The starting design is an antibody Fv directed at a HicA family toxin, part of a type II toxin-antitoxin system from a Phycisphaerales bacterium.

Target: MPLPKGLRPRQVVRALQRAGWTVARQAGGHLILSKPGRRPIPVPQHKTIKTGLLRRIIVEAGLTVDEFNDLR

Starting design: VH: QVQLVESGGGSVQPGRSLRLSCEASGFTFSKYAMHWVRQPPGKGLEWVSSINSDGSNTAYADSVKGRFTISRDNARNSLYLQMNSLRLEDTAFYYCAKTYHPSTSLFGYIDYWGQGTLVTVSS VL: QSVLTQPPSASGTPGQRVTISCSGSSSNVDIDNVYWYQQLPGTAPKLLIYRTSNRASGVPDRFSGSRSGTSASLAISGLRSEDEADYYCAALSDSLNSPYVFGTGTKVTVL

The two are predicted to dock like this:
């Protein structure tokens, strides 16, 4: 499955929230998402999310690309 | 060869209860979120309730909160909807539905629907 | 109270192209990822389009989905009598309490 291109921060954060993550705080132009038992995930809030960063976010969230695409 | 077969519909008076069942086959039921969606005769689709793969999370439409309870028995490949304090506006076909991808989330698009079972609430 | 608005009806003659719009009423409905369902008379809904433009397995290529601005569209090219049905769009809700929002439905008539 190909990764989506050009996602806005809102789209990424929403998918993570649907996967059970919460926005814990904002720091340095990033929203910091947390989930019990997992390392926090920083998401830039002011620019388009490039595919390399998106892949890392998906992996850190414990999702497959297909699961992420169903949640976004 | 996914199959979802709903049962337990019928005619009841307001204030009574019914329990709907949905028997699933053709996929690993325990890995999928499941949903109930209803459709009043001649009208549109309305989401009712969802349950995630292990049953740890549930969600309900505001119109049914406190009256309906979704549950599942993964050993029996079965989904249930307990409907208490039924009202005239609960009259509808009730569809059992599954998400396309296995997931521990309540979310995901529905790819398969059962045939529906009719619930009629009238005095 | 999220709603996806569709025209109540659409019609065409055999061979024509029919389009059905689906629009959100506010920013609390995300139409970036829209699903389309076909419901033939007396049957359960069937998935046609997922994630805006992807055809489900077995769906003819005369069905297509697209998005423009705040609106999604289903197009049926080469309209056939068997396409006479109700069509619903759907999207995931921004609310974690309601994972689905369905459109109001469009009845397609083949003249």
């Amino acid at each position: 499955m190909p990764l989506p291109k050009g996602l806005r921060p809102r789209q990424v954060v929403r998918a993570l929230q649907r996967a059970g993550w919460t926005v814990a705080r904002q720091a340095g132009g990033h929203l910091i998402l947390s989930k019990p038992g997992r390392r926090p995930i920083p998401v830039p809030q002011h620019k388009t999310i490039k595919t390399g960063l998106l892949r890392r976010i998906i992996v850190e969230a414990g999702l497959t690309v297909d699961e992420f695409n169903d949640l976004r | 060869q996914v199959q979802l077969v709903e049962s337990g519909g019928g005619s009841v008076q307001p204030g009574r209860s019914l329990r709907l069942s949905c028997e699933a086959s053709g996929f690993t039921f325990s890995k999928y979120a499941m949903h109930w969606v209803r459709q009043p005769p001649g009208k549109g689709l309305e989401w009712v309730s969802s349950i995630n793969s292990d049953g740890s999370n549930t969600a309900y439409a505001d119109s049914v909160k406190g009256r309906f309870t979704i549950s599942r028995d993964n050993a029996r490949n079965s989904l249930y909807l307990q409907m208490n304090s039924l009202r005239l506006e609960d009259t509808a076909f009730y569809y059992c539905a599954k998400t396309y991808h296995p997931s521990t989330s309540l979310f995901g698009y529905i790819d398969y629907w059962g045939q529906g079972t009719l619930v009629t609430v009238s005095s | 109270q999220s709603v996806l608005t569709q025209p109540p009806s659409a019609s065409g003659t055999p061979g024509q192209r029919v389009t059905i719009s689906c629009s959100g009423s506010s920013s609390n409905v995300d139409i970036d990822n829209v699903y389309w369902y076909q419901q033939l008379p007396g049957t359960a809904p069937k998935l046609l389009i997922y994630r805006t433009s992807n055809r489900a397995s077995g769906v003819p290529d005369r069905f297509s989905g697209s998005r423009s601005g705040t609106s999604a569209s289903l197009a049926i090219s080469g309209l056939r009598s068997e396409d006479e049905a109700d069509y619903y769009c759907a999207a995931l809700s921004d609310s974690l309490n309601s994972p689905y929002v369905f459109g109001t439905g469009t009845k397609v008539t083949v003249l």

Numbering is sequential along each chain. Antibody residues are marked HC (heavy chain) or LC (light chain), and unmarked residues belong to the target. Structures are computed, and every effect on binding is a prediction, not a measurement.

The Fv sits against two helical stretches. On the acidic one, HC His101 and HC Tyr109 of CDR-H3 pack against Asp70, while LC Arg51 of CDR-L2 forms a salt bridge to it. On the basic one, HC Phe107 and LC Leu92 rest against Arg18, and LC Asp94 pairs with Arg14. Each candidate is built on the template, the best design so far, and compared with it.

## Candidate 1

HC Phe107Gln with LC Asp32Glu/Leu92Ile ranks worse. In the template, HC Phe107 and LC Leu92 both pack against Arg18, and LC Asp32 hydrogen-bonds to Gln11. The candidate has no reliable pose. Disturbing both hydrophobic partners of Arg18 may be responsible, but the substitutions cannot be separated.

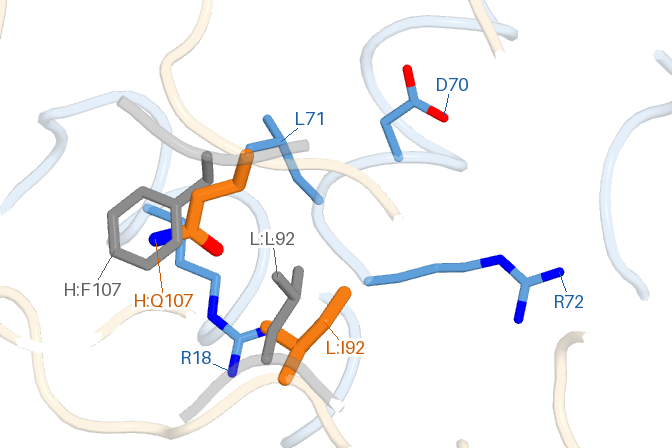
LC Leu92Ile and HC Phe107Gln near Arg18, Asp70, Leu71 and Arg72, with old side chains gray, new ones orange and target residues blue. The close-ups each come from a single predicted structure, whose polar contacts are dashed; the text follows the consensus of the predictions, so the two can differ.

## Candidate 2

With HC Phe107Arg/Gly108Leu and LC Arg51Thr, the modelled interface deteriorates, and the placement becomes uncertain. A positive charge replaces the ring beside Arg18, a glycine without steady contacts gains bulk, and threonine cannot reproduce the salt bridge to Asp70. Any of these could contribute.

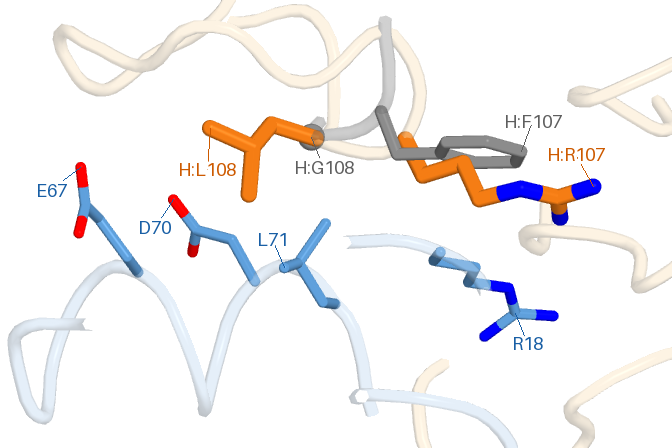
HC Phe107Arg/Gly108Leu overlaid on the earlier pose, with Arg18, Glu67, Asp70 and Leu71.

## Candidate 3

LC Ser93Gly is predicted to bind better and becomes the template. This CDR-L3 position hydrogen-bonds to Arg18 through its backbone both before and after. The unchanged contact does not explain the gain, though glycine may let the loop settle more comfortably.

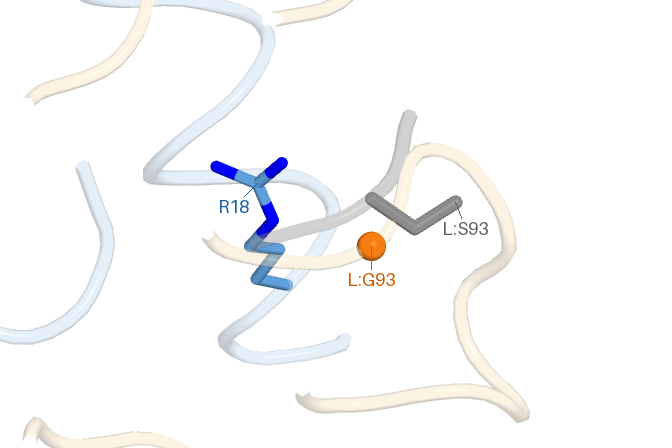
LC Ser93Gly beside Arg18.

## Candidate 4

Predicted affinity decreases sharply with LC Asp32Tyr/Leu92Trp. In the new template, LC Asp32 of CDR-L1 forms salt bridges with Arg14 and Arg18, while LC Leu92 packs against Arg18, Leu71 and Arg72. No dependable pose emerges with the two large rings, perhaps through lost charge pairing, crowding or both.

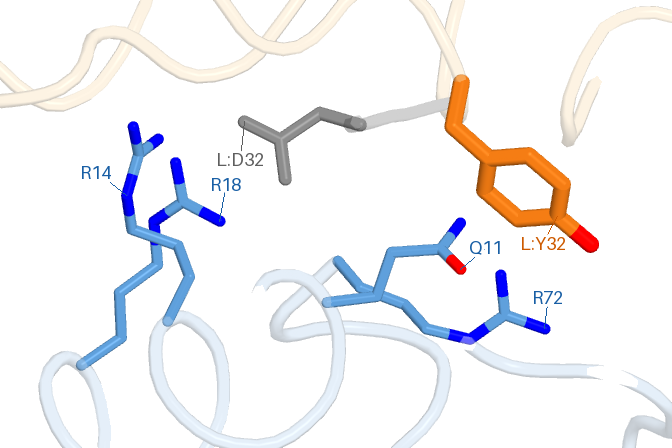
LC Asp32Tyr overlaid on the earlier pose, with Gln11, Arg14, Arg18 and Arg72.

## Candidate 5

HC His101Ile with LC Ile31Tyr/Asp32Thr ranks worse. The histidine packs against Asp66 and Asp70 and hydrogen-bonds to the latter, whereas isoleucine meets only Glu67. LC Tyr31 gives up packing on Arg10 and a backbone bond to Gln11, and LC Thr32 loses the salt bridges. New hydrogen bonds from HC Ser105 and LC Asn33 apparently fail to compensate.

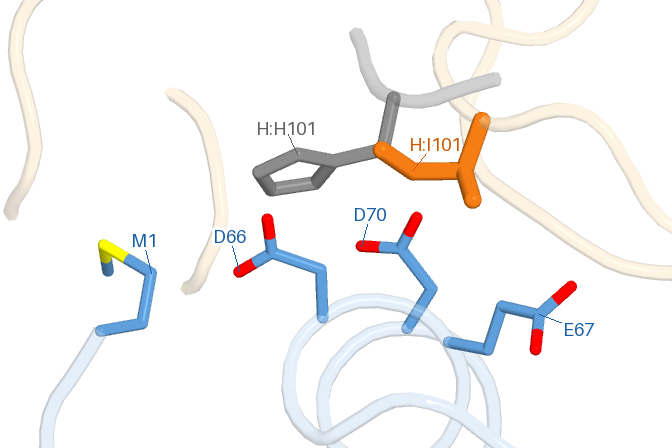
HC His101Ile with Met1, Asp66, Glu67 and Asp70.

## Candidate 6

The modelled interface improves with HC Thr99Asn/Leu106Ile/Tyr109Arg, and all three are carried forward. HC Tyr109 only grazes Asp70 in the template, but arginine forms salt bridges with both Asp66 and Asp70. The pose shifts, adding a hydrogen bond from HC Ser103 to Glu67 and shedding some packing on Leu71. Charge complementarity is the likeliest explanation, although HC positions 99 and 106, which make no steady contact, could act indirectly.

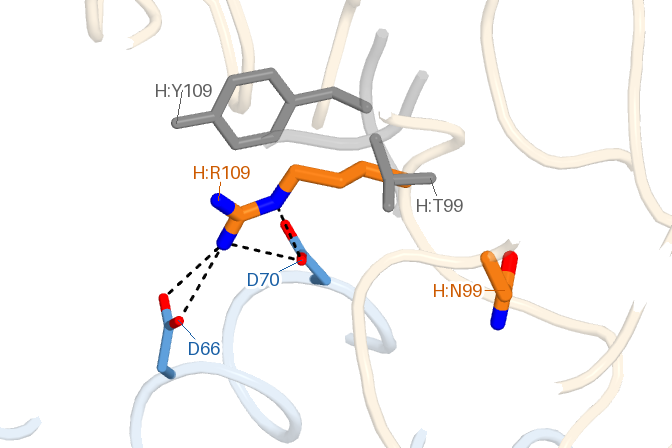
HC Tyr109Arg and HC Thr99Asn with Asp66 and Asp70.

## Candidate 7

HC Ser103Pro is predicted to bind worse. Proline has no hydrogen-bond donor, and the link to Glu67 disappears, as does the bond from LC Tyr35 to Asp70. The cost may come from these losses or from proline's constraint on the loop.

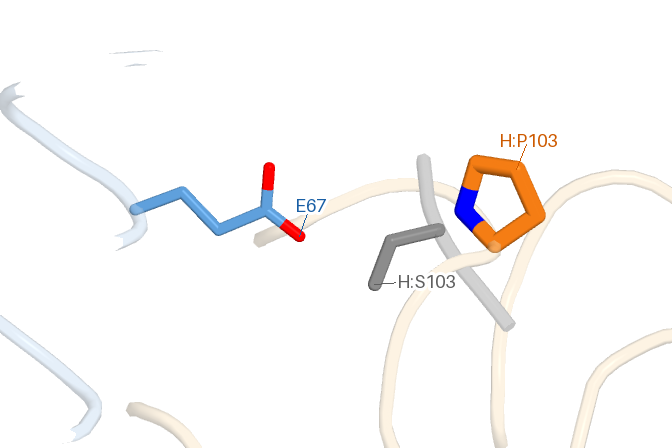
HC Ser103Pro beside Glu67.

## Candidate 8

HC His101Arg/Gly108Val ranks far worse. The new arginine forms a salt bridge with Asp70, and valine, like glycine, only brushes Asp70 and Leu71. However, HC Ser103 loses Glu67 and HC Arg109 loses Asp66. A favorable charge pair seems insufficient when the added bulk unsettles neighboring contacts.

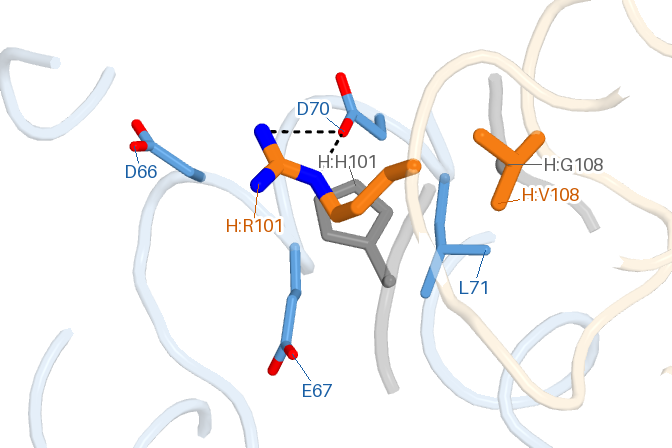
HC His101Arg/Gly108Val with Asp66, Glu67, Asp70 and Leu71.

## Candidate 9

With HC His101Lys and LC Arg51Thr, predicted affinity decreases greatly. Lysine pairs with Asp66 but abandons the histidine's packing and its bond to Asp70. Threonine rests against Met1 and Asn69, surrendering the arginine's salt bridges to Asp66 and Asp70. The pose moves, plausibly because two anchors on the acidic helix change together.

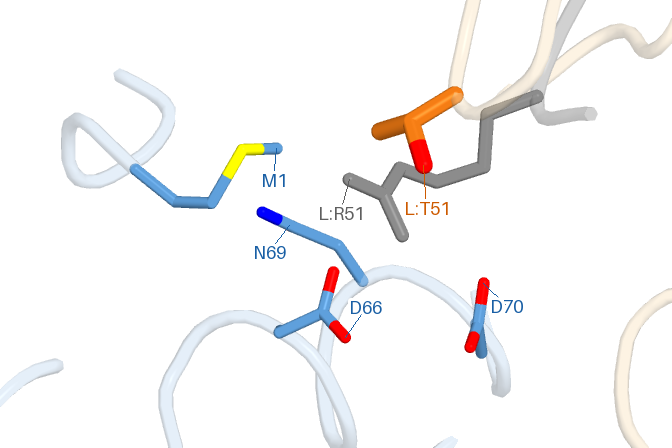
LC Arg51Thr with Met1, Asp66, Asn69 and Asp70.

## Candidate 10

HC Phe107Glu makes the modelled interface deteriorate severely. Glutamate might seem a natural partner for Arg18, yet it forms no salt bridge and merely skims Leu71. As with the earlier glutamine and arginine, the result suggests that this position needs a nonpolar surface to lie against the arginine side chain.

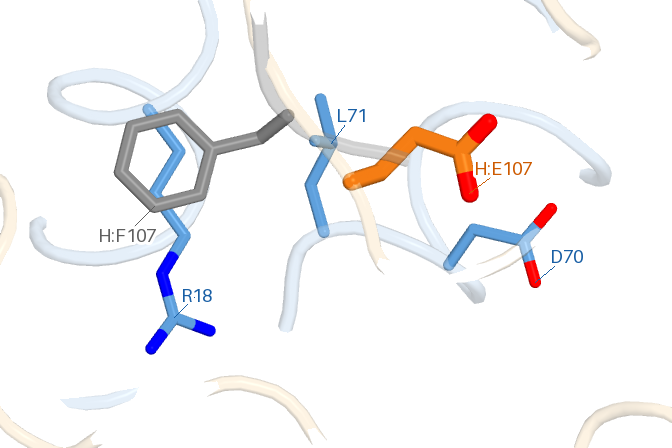
HC Phe107Glu with Arg18, Asp70 and Leu71.

## Candidate 11

LC Tyr50His/Leu92Ile ranks worse. The framework tyrosine's faint contact with Asp70 vanishes, while isoleucine still packs against Arg18. Neighboring LC Arg51 loses its hydrogen bond to the Asp66 backbone, so either substitution may act through a subtle change in positioning.

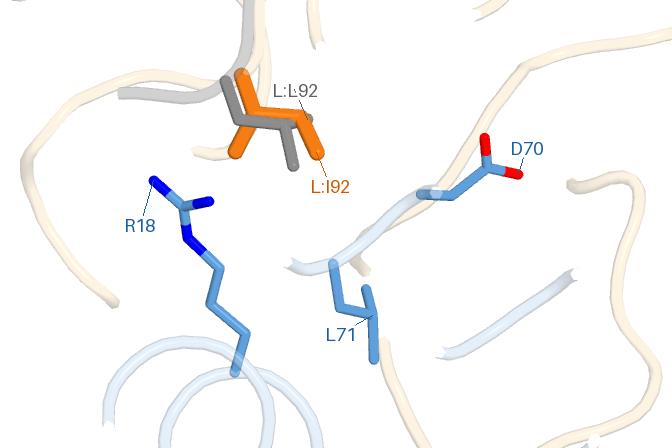
LC Leu92Ile with Arg18, Asp70 and Leu71.

## Candidate 12

HC Ser105Tyr/Gly108Phe with LC Tyr35Arg is predicted to bind worse. HC Tyr105 trades a bond to the Arg18 backbone for contacts with Lys35 and Leu63, and HC Phe108 finds no steady partner. LC Arg35 bonds to the backbone of Asp70 without forming a salt bridge. Meanwhile HC Ser103 loses Glu67 and LC Asp30 loses Arg14 and Arg18, suggesting that the larger side chains displace useful contacts.

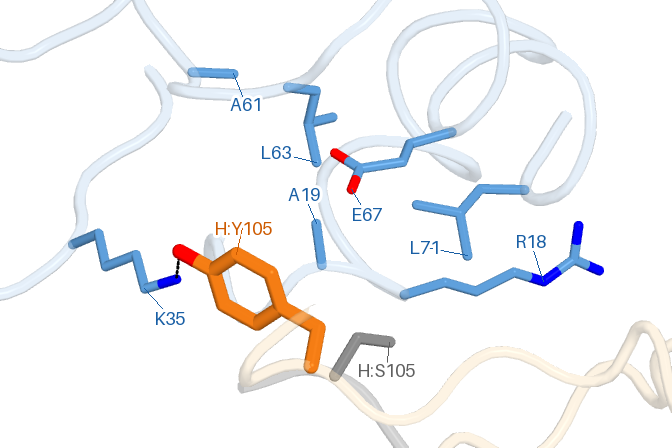
HC Ser105Tyr with surrounding residues including Arg18, Lys35, Leu63 and Glu67.

## Candidate 13

Predicted affinity increases with HC Thr104Asp and LC Val29Thr, which both enter the template. Aspartate turns a hydrogen bond to Lys35, in a target loop, into a salt bridge with little change in size. This probably drives the gain, since LC position 29 makes no steady contact in either form, though neither substitution is tested alone. LC Asp30 loses its pairing with Arg18.

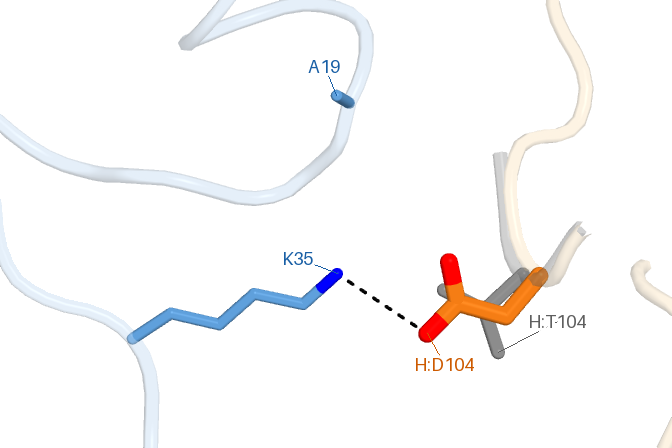
HC Thr104Asp with Ala19 and Lys35.

## Candidate 14

HC Pro102Ala with LC Ala56Pro ranks about the same, and the template is kept. Neither position, in CDR-H3 and CDR-L2 respectively, has a steady target contact before or after.

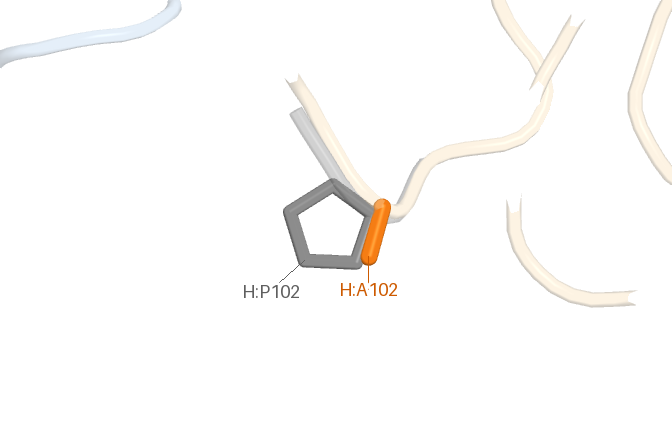
HC Pro102Ala, with no target residue close enough to draw.

## Candidate 15

HC His101Ala is predicted to bind much worse. Packing across Asp66, Glu67 and Asp70 shrinks to a glancing contact with Glu67, and the hydrogen bond to Asp70 is gone. HC Ser103 and LC Tyr35 lose their bonds too. This single substitution isolates the histidine's importance, and with the isoleucine, arginine and lysine candidates it suggests that ring shape and hydrogen bonding matter together.

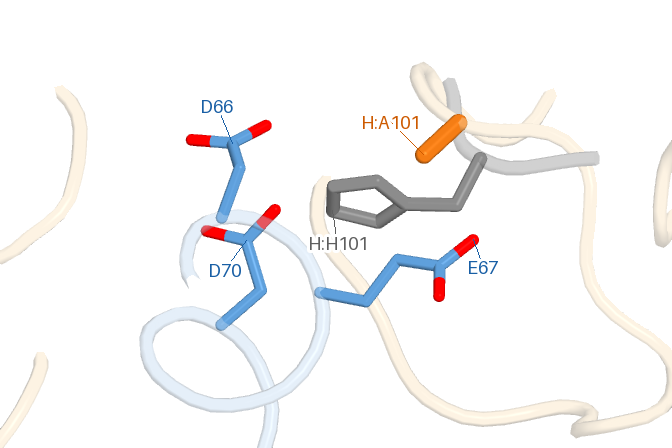
HC His101Ala with Asp66, Glu67 and Asp70.

## Candidate 16

LC Thr29Asp/Tyr35Phe/Leu92Phe leaves predicted affinity essentially unchanged and is not adopted. LC Asp29 just reaches Arg10, LC Phe35 lacks the hydroxyl that bonded to Asp70, and LC Phe92 preserves packing on Arg18 and Leu71. LC Gly93 loses its bond to Arg18. The lost bonds are either dispensable or offset by other changes.

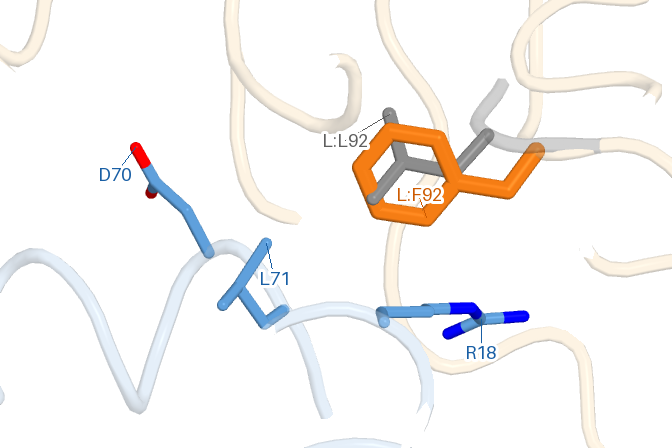
LC Leu92Phe with Arg18, Asp70 and Leu71.

## Candidate 17

LC Ala56Pro alone ranks level with the template, which stays. Neither side chain engages the target, consistent with the earlier neutral pair.

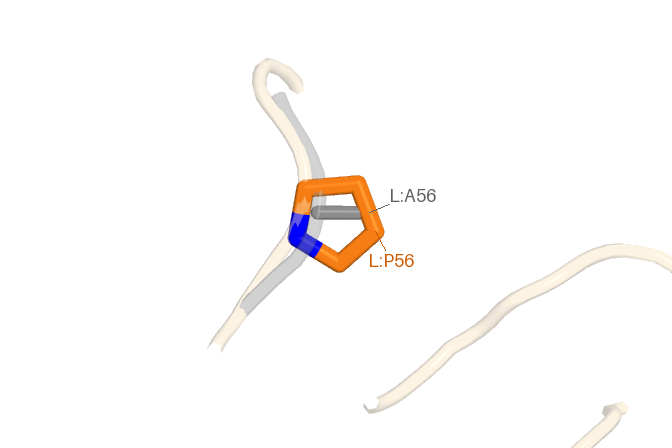
LC Ala56Pro, with no target residue near enough to show.

## The resulting design

Candidate 13 is the best overall. It carries HC Thr99Asn/Thr104Asp/Leu106Ile/Tyr109Arg and LC Val29Thr/Ser93Gly, ranks far better than the start, and has a confidently predicted interface.

Final design: VH: QVQLVESGGGSVQPGRSLRLSCEASGFTFSKYAMHWVRQPPGKGLEWVSSINSDGSNTAYADSVKGRFTISRDNARNSLYLQMNSLRLEDTAFYYCAKNYHPSDSIFGRIDYWGQGTLVTVSS VL: QSVLTQPPSASGTPGQRVTISCSGSSSNTDIDNVYWYQQLPGTAPKLLIYRTSNRASGVPDRFSGSRSGTSASLAISGLRSEDEADYYCAALGDSLNSPYVFGTGTKVTVL

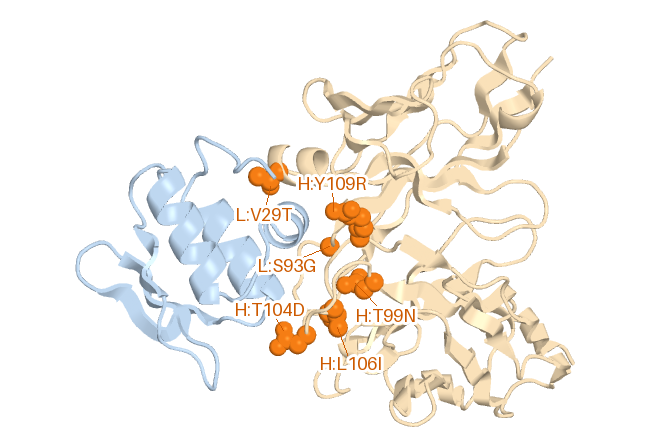
The final complex, with the target pale blue, the binder pale orange and side chains that differ from the start as orange spheres.

## What this target wants

On the acidic helix, the predictions favor histidine at HC 101, arginines at HC 109 and LC 51 to pair with Asp66 and Asp70, and a small donor such as serine at HC 103 for Glu67. Acidic side chains suit HC 104, facing Lys35, and LC 30, facing Arg14.

Around Arg18, they favor hydrophobic packing from phenylalanine at HC 107 and leucine, or possibly phenylalanine, at LC 92. Serine at HC 105 and glycine at LC 93 complete this patch with hydrogen bonds.

They disfavor replacing HC His101, even with a positive residue, and making HC 107 polar or charged. Enlarging HC Gly108 or replacing LC Asp32 or LC Arg51 also looks unwise, though these changes appear only in combinations. Opposite charge is predicted to help where it fits without disrupting the surrounding packing and hydrogen bonds.